# A nanobody against an actinomycete response regulator

The starting design is a nanobody that lays its CDR3 loop across a helical face and the C-terminal tail of a response regulator transcription factor from Actinomycetes, with CDR1 and CDR2 on either side. Structures and binding effects alike are computed, not measured, and may be mistaken.

Target sequence (possibly one domain): PGAALTARELEVLALVAEGRTNDEIAHELFLSRATVKTHLVHVYDKLGAPSRTAAVAEARRRGLLRG

Starting nanobody: QVQLVESGGGLVQAGDSLRLSCAASGRGFSRYDMGWFRQALGKEREFVAVIEGGSGSTYYTDSVKGRFTISRDNAKNTVYLQMNSLKPEDTAVYYCARGPPNVNVGIYQKETYYYWGQGTQVTVSS

The two are predicted to dock like this:
């Protein structure tokens, strides 16, 4: 919950917030879908969020994202 | 794979100009923040300039403001650093970096940037 997001985790989170699917993120970043899922698990843990929607909401509450 | 390749460094005299280029591969170049950092011998890598994806807003460290200009050509997937009125203090290895899209925090901090070039040496003699 208190750990800072890594550069890669911020990148994945930003794309989730734009409405991209895991497959679209994987394609964009040249990663496997499994790797994207792993990053998202770490993002959820660090944000203390139980879901994709909650993670985006928390990121915006913390001011991590533009817009 | 995302790769960043800097070019344009060299040895110049104080007062001269140089233009650095960074060719980026990968997808969606126009969306991503692009930055320049530099590292002088024995010092930490420090922020120089960033140009935001989308908006194109630019930001500079104080010591280069008015002398350096960051720009991008989205059609060529390239970011530039025009360095005018160079000083010996500008001597460093200059690194291109690609940041995440639409992130508010940490644009001045190297920890926000996942992708880095190999660097190009700029040496300014007095």
């Amino acid at each position: 919950p208190g750990a800072a997001l890594t550069a890669r985790e911020l990148e994945v989170l930003a794309l989730v917030a734009e409405g991209r699917t895991n497959d679209e993120i994987a394609h964009e970043l040249f990663l496997s879908r499994a790797t994207v899922k792993t990053h998202l698990v770490h993002v959820y843990d660090k944000l203390g969020a139980p879901s994709r929607t909650a993670a985006v909401a928390e990121a915006r509450r913390r001011g991590l994202l533009r817009g | 794979q995302v790769q960043l390749v800097e070019s344009g460094g060299g040895l110049v005299q104080a007062g001269d100009s140089l233009r650095l280029s960074c060719a980026a591969s990968g997808r969606g170049f126009s969306r991503y923040d692009m930055g320049w950092f530099r590292q002088a011998l024995g010092k930490e890598r420090e922020f120089v300039a960033v140009i935001e994806g989308g908006s194109g807003s630019t930001y500079y460290t104080d010591s280069v403001k008015g002398r350096f200009t960051i720009s991008r050509d989205n059609a060529k997937n390239t970011v530039y650093l025009q360095m005018n009125s160079l000083k010996p203090e500008d001597t460093a290895v200059y690194y291109c970096a690609r940041g995440p899209p639409n992130v508010n925090v940490g644009i001045y901090q190297k920890e926000t940037y996942y992708y880095w070039g190999q660097g190009t040496q700029v040496t300014v003699s007095s």

Numbering runs sequentially along each chain, not by an antibody scheme. In CDR3, Arg98 forms a salt bridge with target Glu11, Pro100 and Pro101 rest on the helix, and residues 102 to 104 hydrogen-bond to the target's tail. CDR1 meets target His27, Glu28 and Phe30, while the binder's Asp33 and Glu52 pair with target Arg66.

Every swap is in the binder. Each design is made from, and compared with, the best so far, called the parent sequence.

## CDR3 and the flanking loops

What happens when CDR3 takes P100T and V105Y?

Prediction: Affinity is expected to fall sharply. Pro100 packs on target Leu10 and Glu11, and Val105 on target Leu64, but the variant has no reliable placement. Lost loop rigidity or added bulk could be responsible.

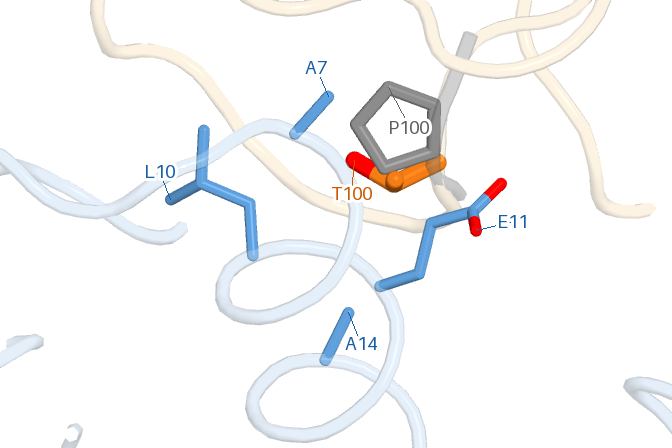
P100T beside target Leu10 and Glu11, with the old side chain gray, the new one orange and target residues blue. Only one of the repeated predictions is pictured each time, with dashes for its possible hydrogen bonds; the description keeps to bonds found in a majority of the models.

How does the binder fare with E52P in CDR2 and Y114I in CDR3?

Prediction: The modelled interaction gets stronger, and both swaps carry forward. Pro52 gives up the salt bridge to target Arg66. Where Tyr114 packs on target Arg8, Ile114 also reaches Ala7 and Glu11. That broader packing may outweigh the lost charge pair, though neither swap is tested alone.

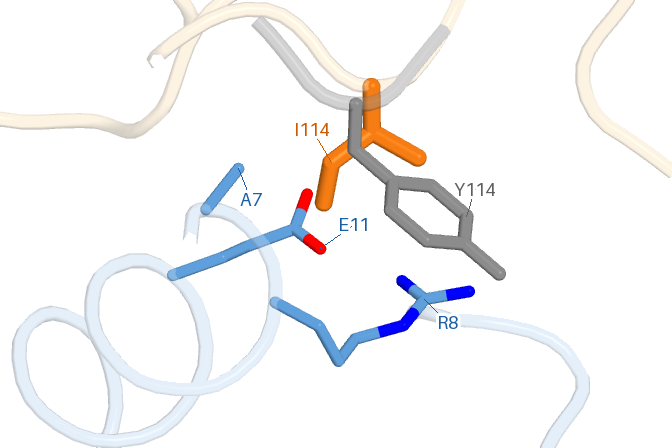
Y114I with target Ala7, Arg8 and Glu11.

What follows from R27N in CDR1 with Y115D in CDR3?

Prediction: The pair is expected to reduce affinity greatly. Arg27 hydrogen-bonds to target His27 and packs along Glu28 and Phe30; Tyr115 hydrogen-bonds to target Arg8 and Glu11. The variant's position is uncertain, but asparagine has less reach, and aspartate might repel target Glu11.

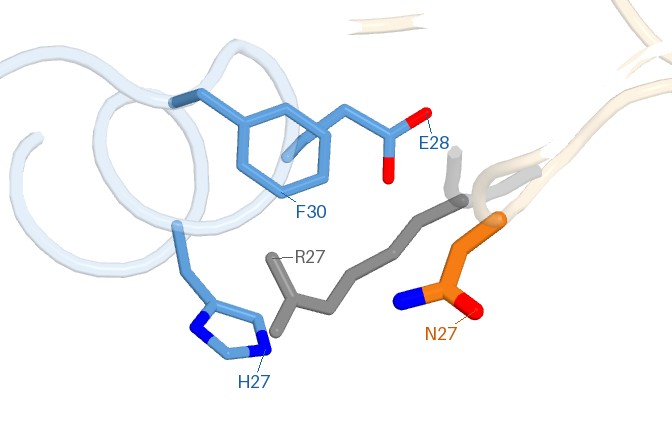
R27N near target His27, Glu28 and Phe30.

What do G26R in CDR1 and I114E do together?

Prediction: The modelled interaction gets much weaker, with no dependable binding arrangement. Gly26 only grazes target Phe30. Glutamate at 114 would put negative charge where isoleucine packs on target Glu11, a plausible cost that cannot be separated from the other swap.

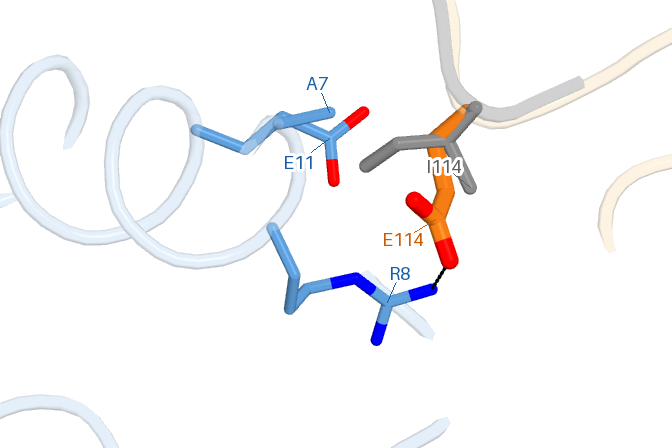
I114E with target Ala7, Arg8 and Glu11.

What is the effect of R27K with N104W?

Prediction: A large loss of affinity is expected, and the docking becomes unclear. Lysine keeps Arg27's charge but not its hydrogen-bonding geometry. Asn104 bonds to the backbone of target Leu64 and Leu65, where tryptophan may be too bulky.

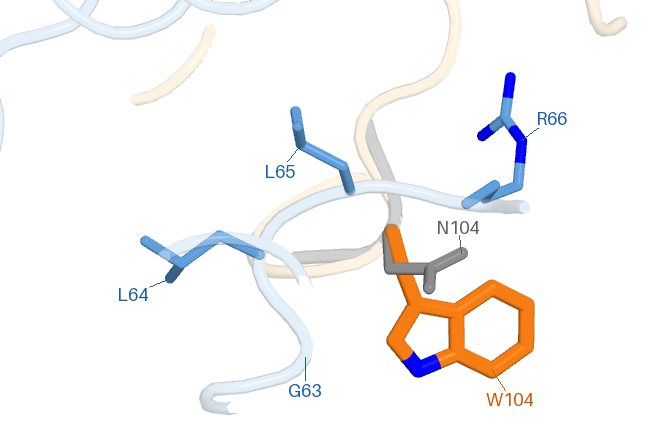
N104W against target Gly63 through Arg66.

## The helical face and the tail

How does R98Y alone affect the complex?

Prediction: The modelled interaction weakens greatly. Tyrosine cannot reproduce Arg98's salt bridge with target Glu11, and no trustworthy placement emerges. This single swap suggests that the charge pair anchors CDR3.

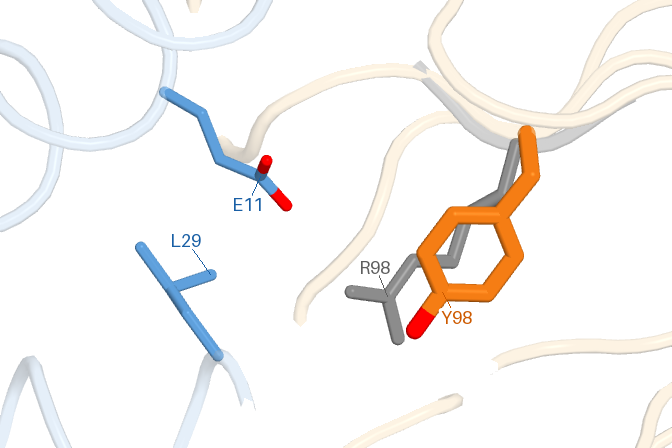
R98Y near target Glu11 and Leu29.

What comes of P101W with N104Y?

Prediction: These swaps are expected to cut affinity steeply. Pro101 sits against target Ala14 and Leu15, and Asn104 against the tail. Large aromatic rings may crowd either site, though the model is too unsure of the complex to show it.

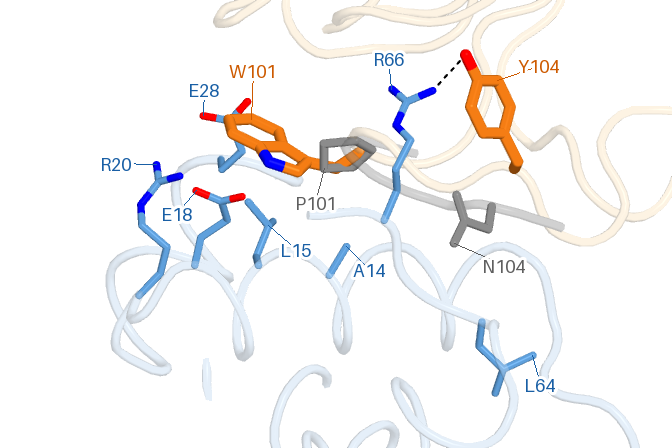
P101W and N104Y among target Ala14, Leu15, Glu18, Leu64 and Arg66.

And what of P101T on its own?

Prediction: Here the modelled interaction gets far weaker. Thr101 hydrogen-bonds to target Glu18 instead of packing on Ala14 and Leu15. The binder's Tyr115 gains packing on target Glu11, but Pro100 loses target Leu10. The polar contact apparently cannot replace proline's compact, nonpolar fit.

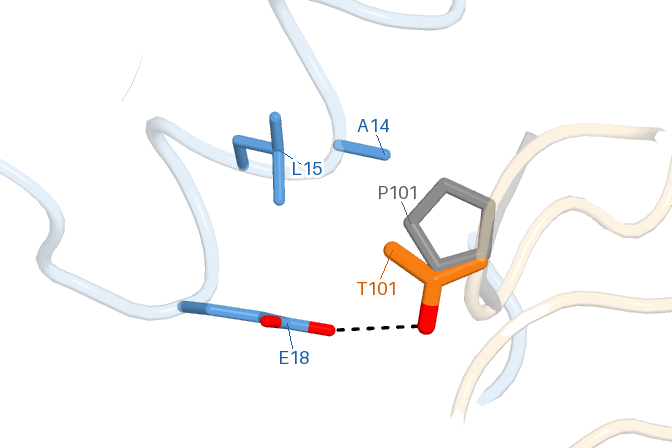
P101T with target Ala14, Leu15 and Glu18.

Where do G26W and P100Y leave the design?

Prediction: Expected affinity drops a long way, and the binder finds no clear seat. Gly26 scarcely meets target Phe30, while Pro100 lies on target Leu10 and Glu11. Either large ring could distort its loop.

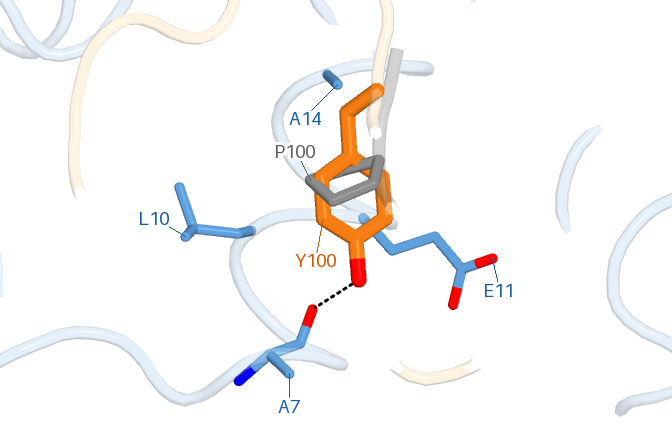
P100Y beside target Ala7, Leu10, Glu11 and Ala14.

What results from R98N with T112V in CDR3?

Prediction: The modelled interaction is much weaker, its geometry unresolved. Thr112 only brushes target Ala7 and Leu10. Neutral Asn98 cannot form the salt bridge with target Glu11, which is the likelier cause given R98Y.

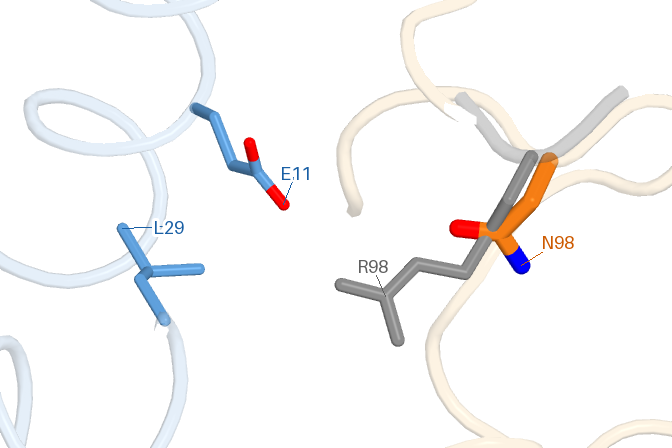
R98N near target Glu11 and Leu29.

How do N102R and T112S play out?

Prediction: They are expected to reduce affinity substantially, leaving no credible docking. Thr112 is marginal to the interface, whereas Asn102 pairs backbone to backbone with target Arg66. An arginine there might be repelled or might disturb that pairing.

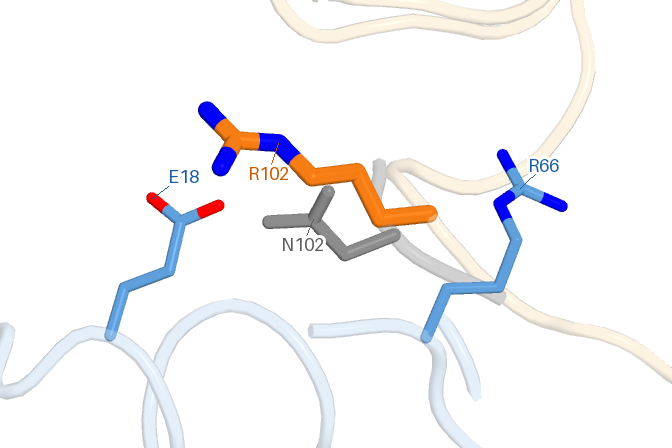
N102R with target Glu18 and Arg66.

What changes with P100I and T112D?

Prediction: A far weaker interaction is modelled, without a settled orientation. Isoleucine is nonpolar but lacks the backbone constraint of Pro100, which packs on target Leu10 and Glu11. Asp112 would add charge near target Ala7 and Leu10. Either may matter.

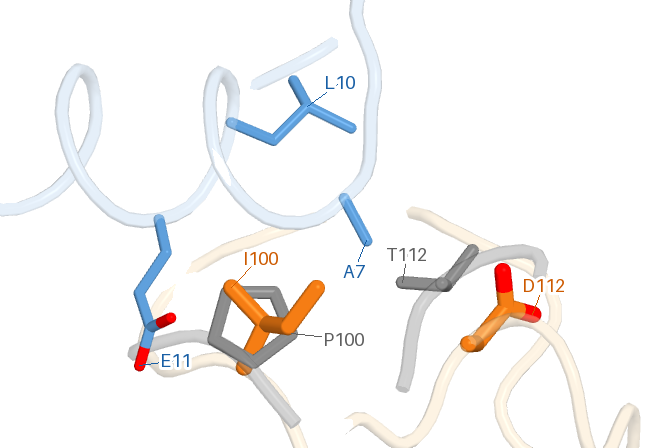
P100I and T112D beside target Ala7, Leu10 and Glu11.

## The glutamate patch and Arg66

What is the outcome of G28R in CDR1 with Y115V?

Prediction: The pair is expected to enhance affinity and joins the parent sequence. Gly28 hardly reaches the target, but Arg28 forms salt bridges with target Glu18 and Glu28, despite the like charge of target Arg20 nearby. Val115 loses the tyrosine's hydrogen bonds, and the binder's Arg27 and Arg31 let go of target Glu28, Arg31 also leaving Arg20. The new bridges probably compensate, though the swaps are not separated.

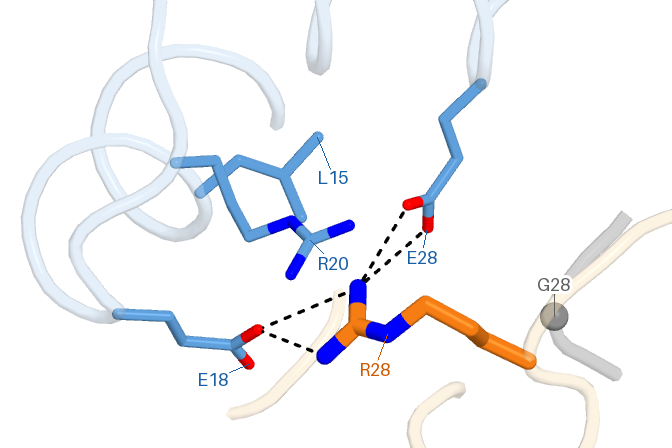
G28R with target Glu18, Arg20 and Glu28.

How does CDR3 respond to N102S and V103T?

Prediction: The modelled interaction weakens severely, and the placement becomes doubtful. Asn102 and Val103 both hydrogen-bond to target Arg66, largely through their backbones. Those atoms remain, so the contacts do not readily explain so large a loss.

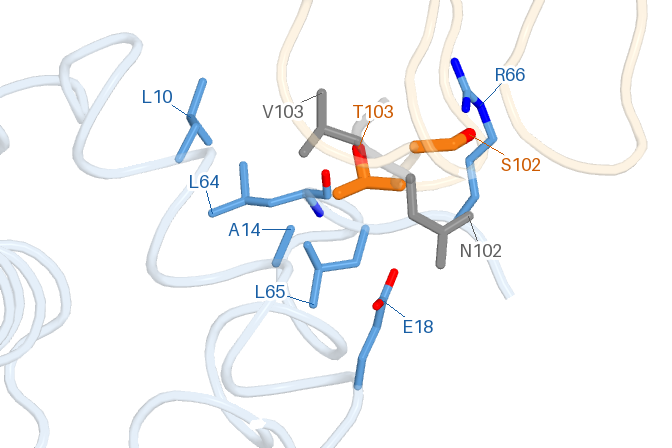
V103T and N102S, laid onto the earlier design's pose, near target Leu10, Leu64 and Arg66.

What do R28K and I114F bring?

Prediction: Affinity is expected to be much lower, with no convincing complex. Lysine may not span target Glu18 and Glu28 as arginine's broad tip does. Phenylalanine may fit target Ala7, Arg8 and Glu11 less well than isoleucine.

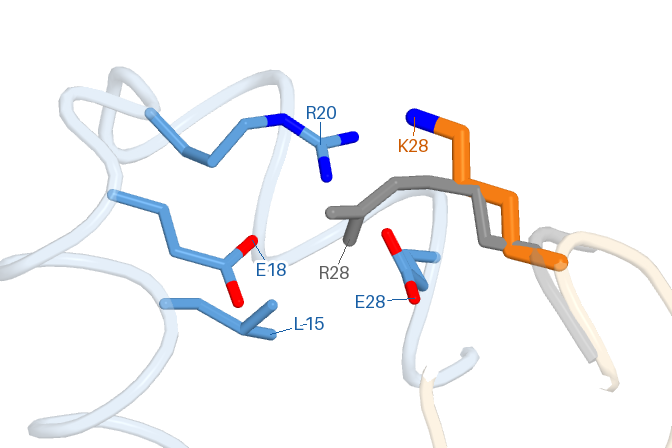
R28K with target Glu18, Arg20 and Glu28.

What does P52L do in CDR2?

Prediction: The modelled interaction strengthens, and Leu52 is kept. Proline only skims target Arg66, whereas leucine packs against it, presumably along its hydrocarbon stem. The binder's Asn104 also gains packing on target Leu65.

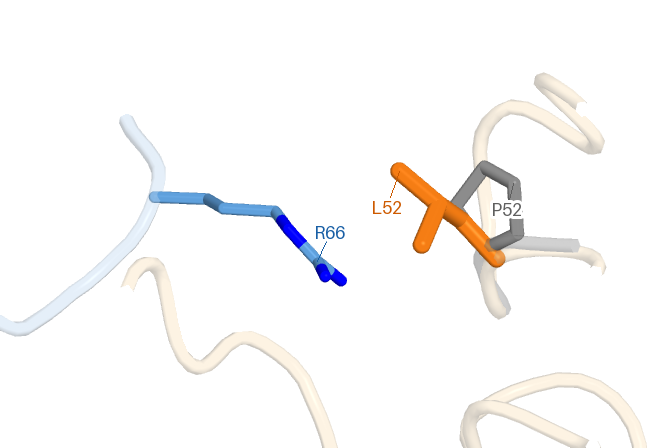
P52L beside target Arg66.

How does the design fare with R98G?

Prediction: This swap is expected to reduce affinity drastically. The salt bridge to target Glu11 goes, and the binder cannot be placed reliably. Large, medium and absent side chains all fare poorly here, pointing to a need for arginine's charge and reach.

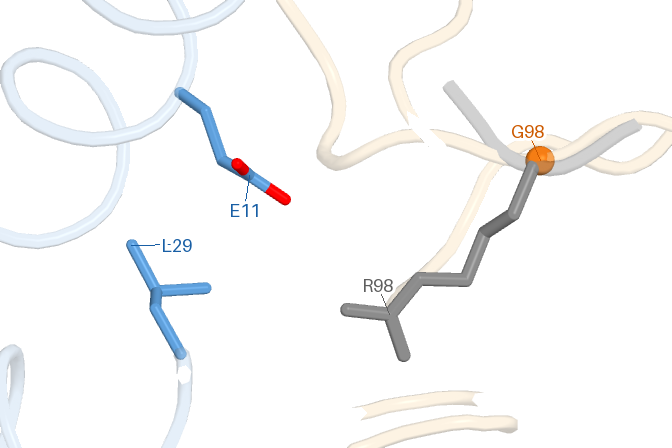
R98G, laid onto the earlier design's pose, near target Glu11 and Leu29.

What happens with R27Y in CDR1?

Prediction: Enhanced affinity is expected, and the swap is retained. In this parent sequence, Arg27 makes only glancing contact with target Glu28. Tyr27 packs on target His27, Glu28 and Phe30, and the binder's Tyr32 gains packing on target Glu11. A flat ring seems to suit this partly aromatic patch.

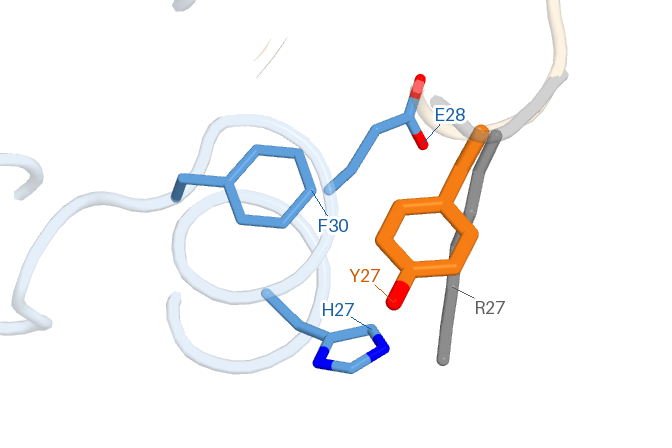
R27Y against target His27, Glu28 and Phe30.

## The whole interface

The best design carries R27Y, G28R, E52L (by way of proline), Y114I and Y115V. Its modelled interaction is far stronger than the starting design's, and its interface is confidently predicted.

Final nanobody: QVQLVESGGGLVQAGDSLRLSCAASGYRFSRYDMGWFRQALGKEREFVAVILGGSGSTYYTDSVKGRFTISRDNAKNTVYLQMNSLKPEDTAVYYCARGPPNVNVGIYQKETYIVWGQGTQVTVSS

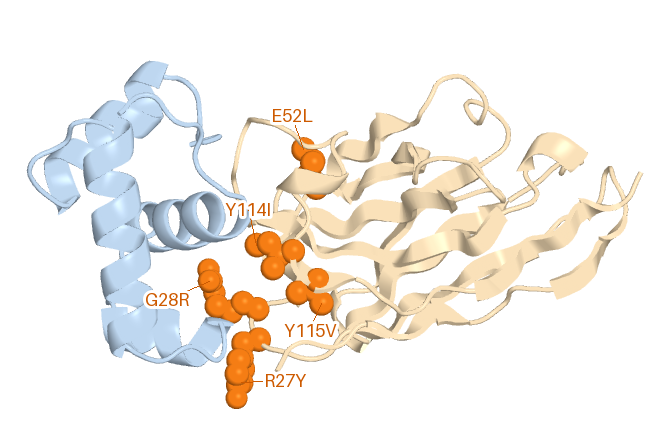
The final complex, with the target pale blue, the binder pale orange and side chains that differ from the start as orange spheres.

Against this target, the predictions favor arginine facing the glutamates: binder position 98 for target Glu11, and position 28 for target Glu18 and Glu28. They favor compact proline at 101 on target Ala14 and Leu15. Pro100 on the helix and Asn102, Val103, Asn104 and Val105 along the tail also look worth keeping, although they are changed only in combinations.

Around that core, the predictions favor packing: tyrosine at 27 against target His27 and Phe30, leucine at 52 on target Arg66 while Asp33 supplies the salt bridge, and probably isoleucine at 114 on target Ala7, Arg8 and Glu11. They argue against neutral residues at 98 and against trading Pro101's packing for a hydrogen bond. More tentatively, they discourage bulky rings in the middle of CDR3 and acidic side chains near target Glu11.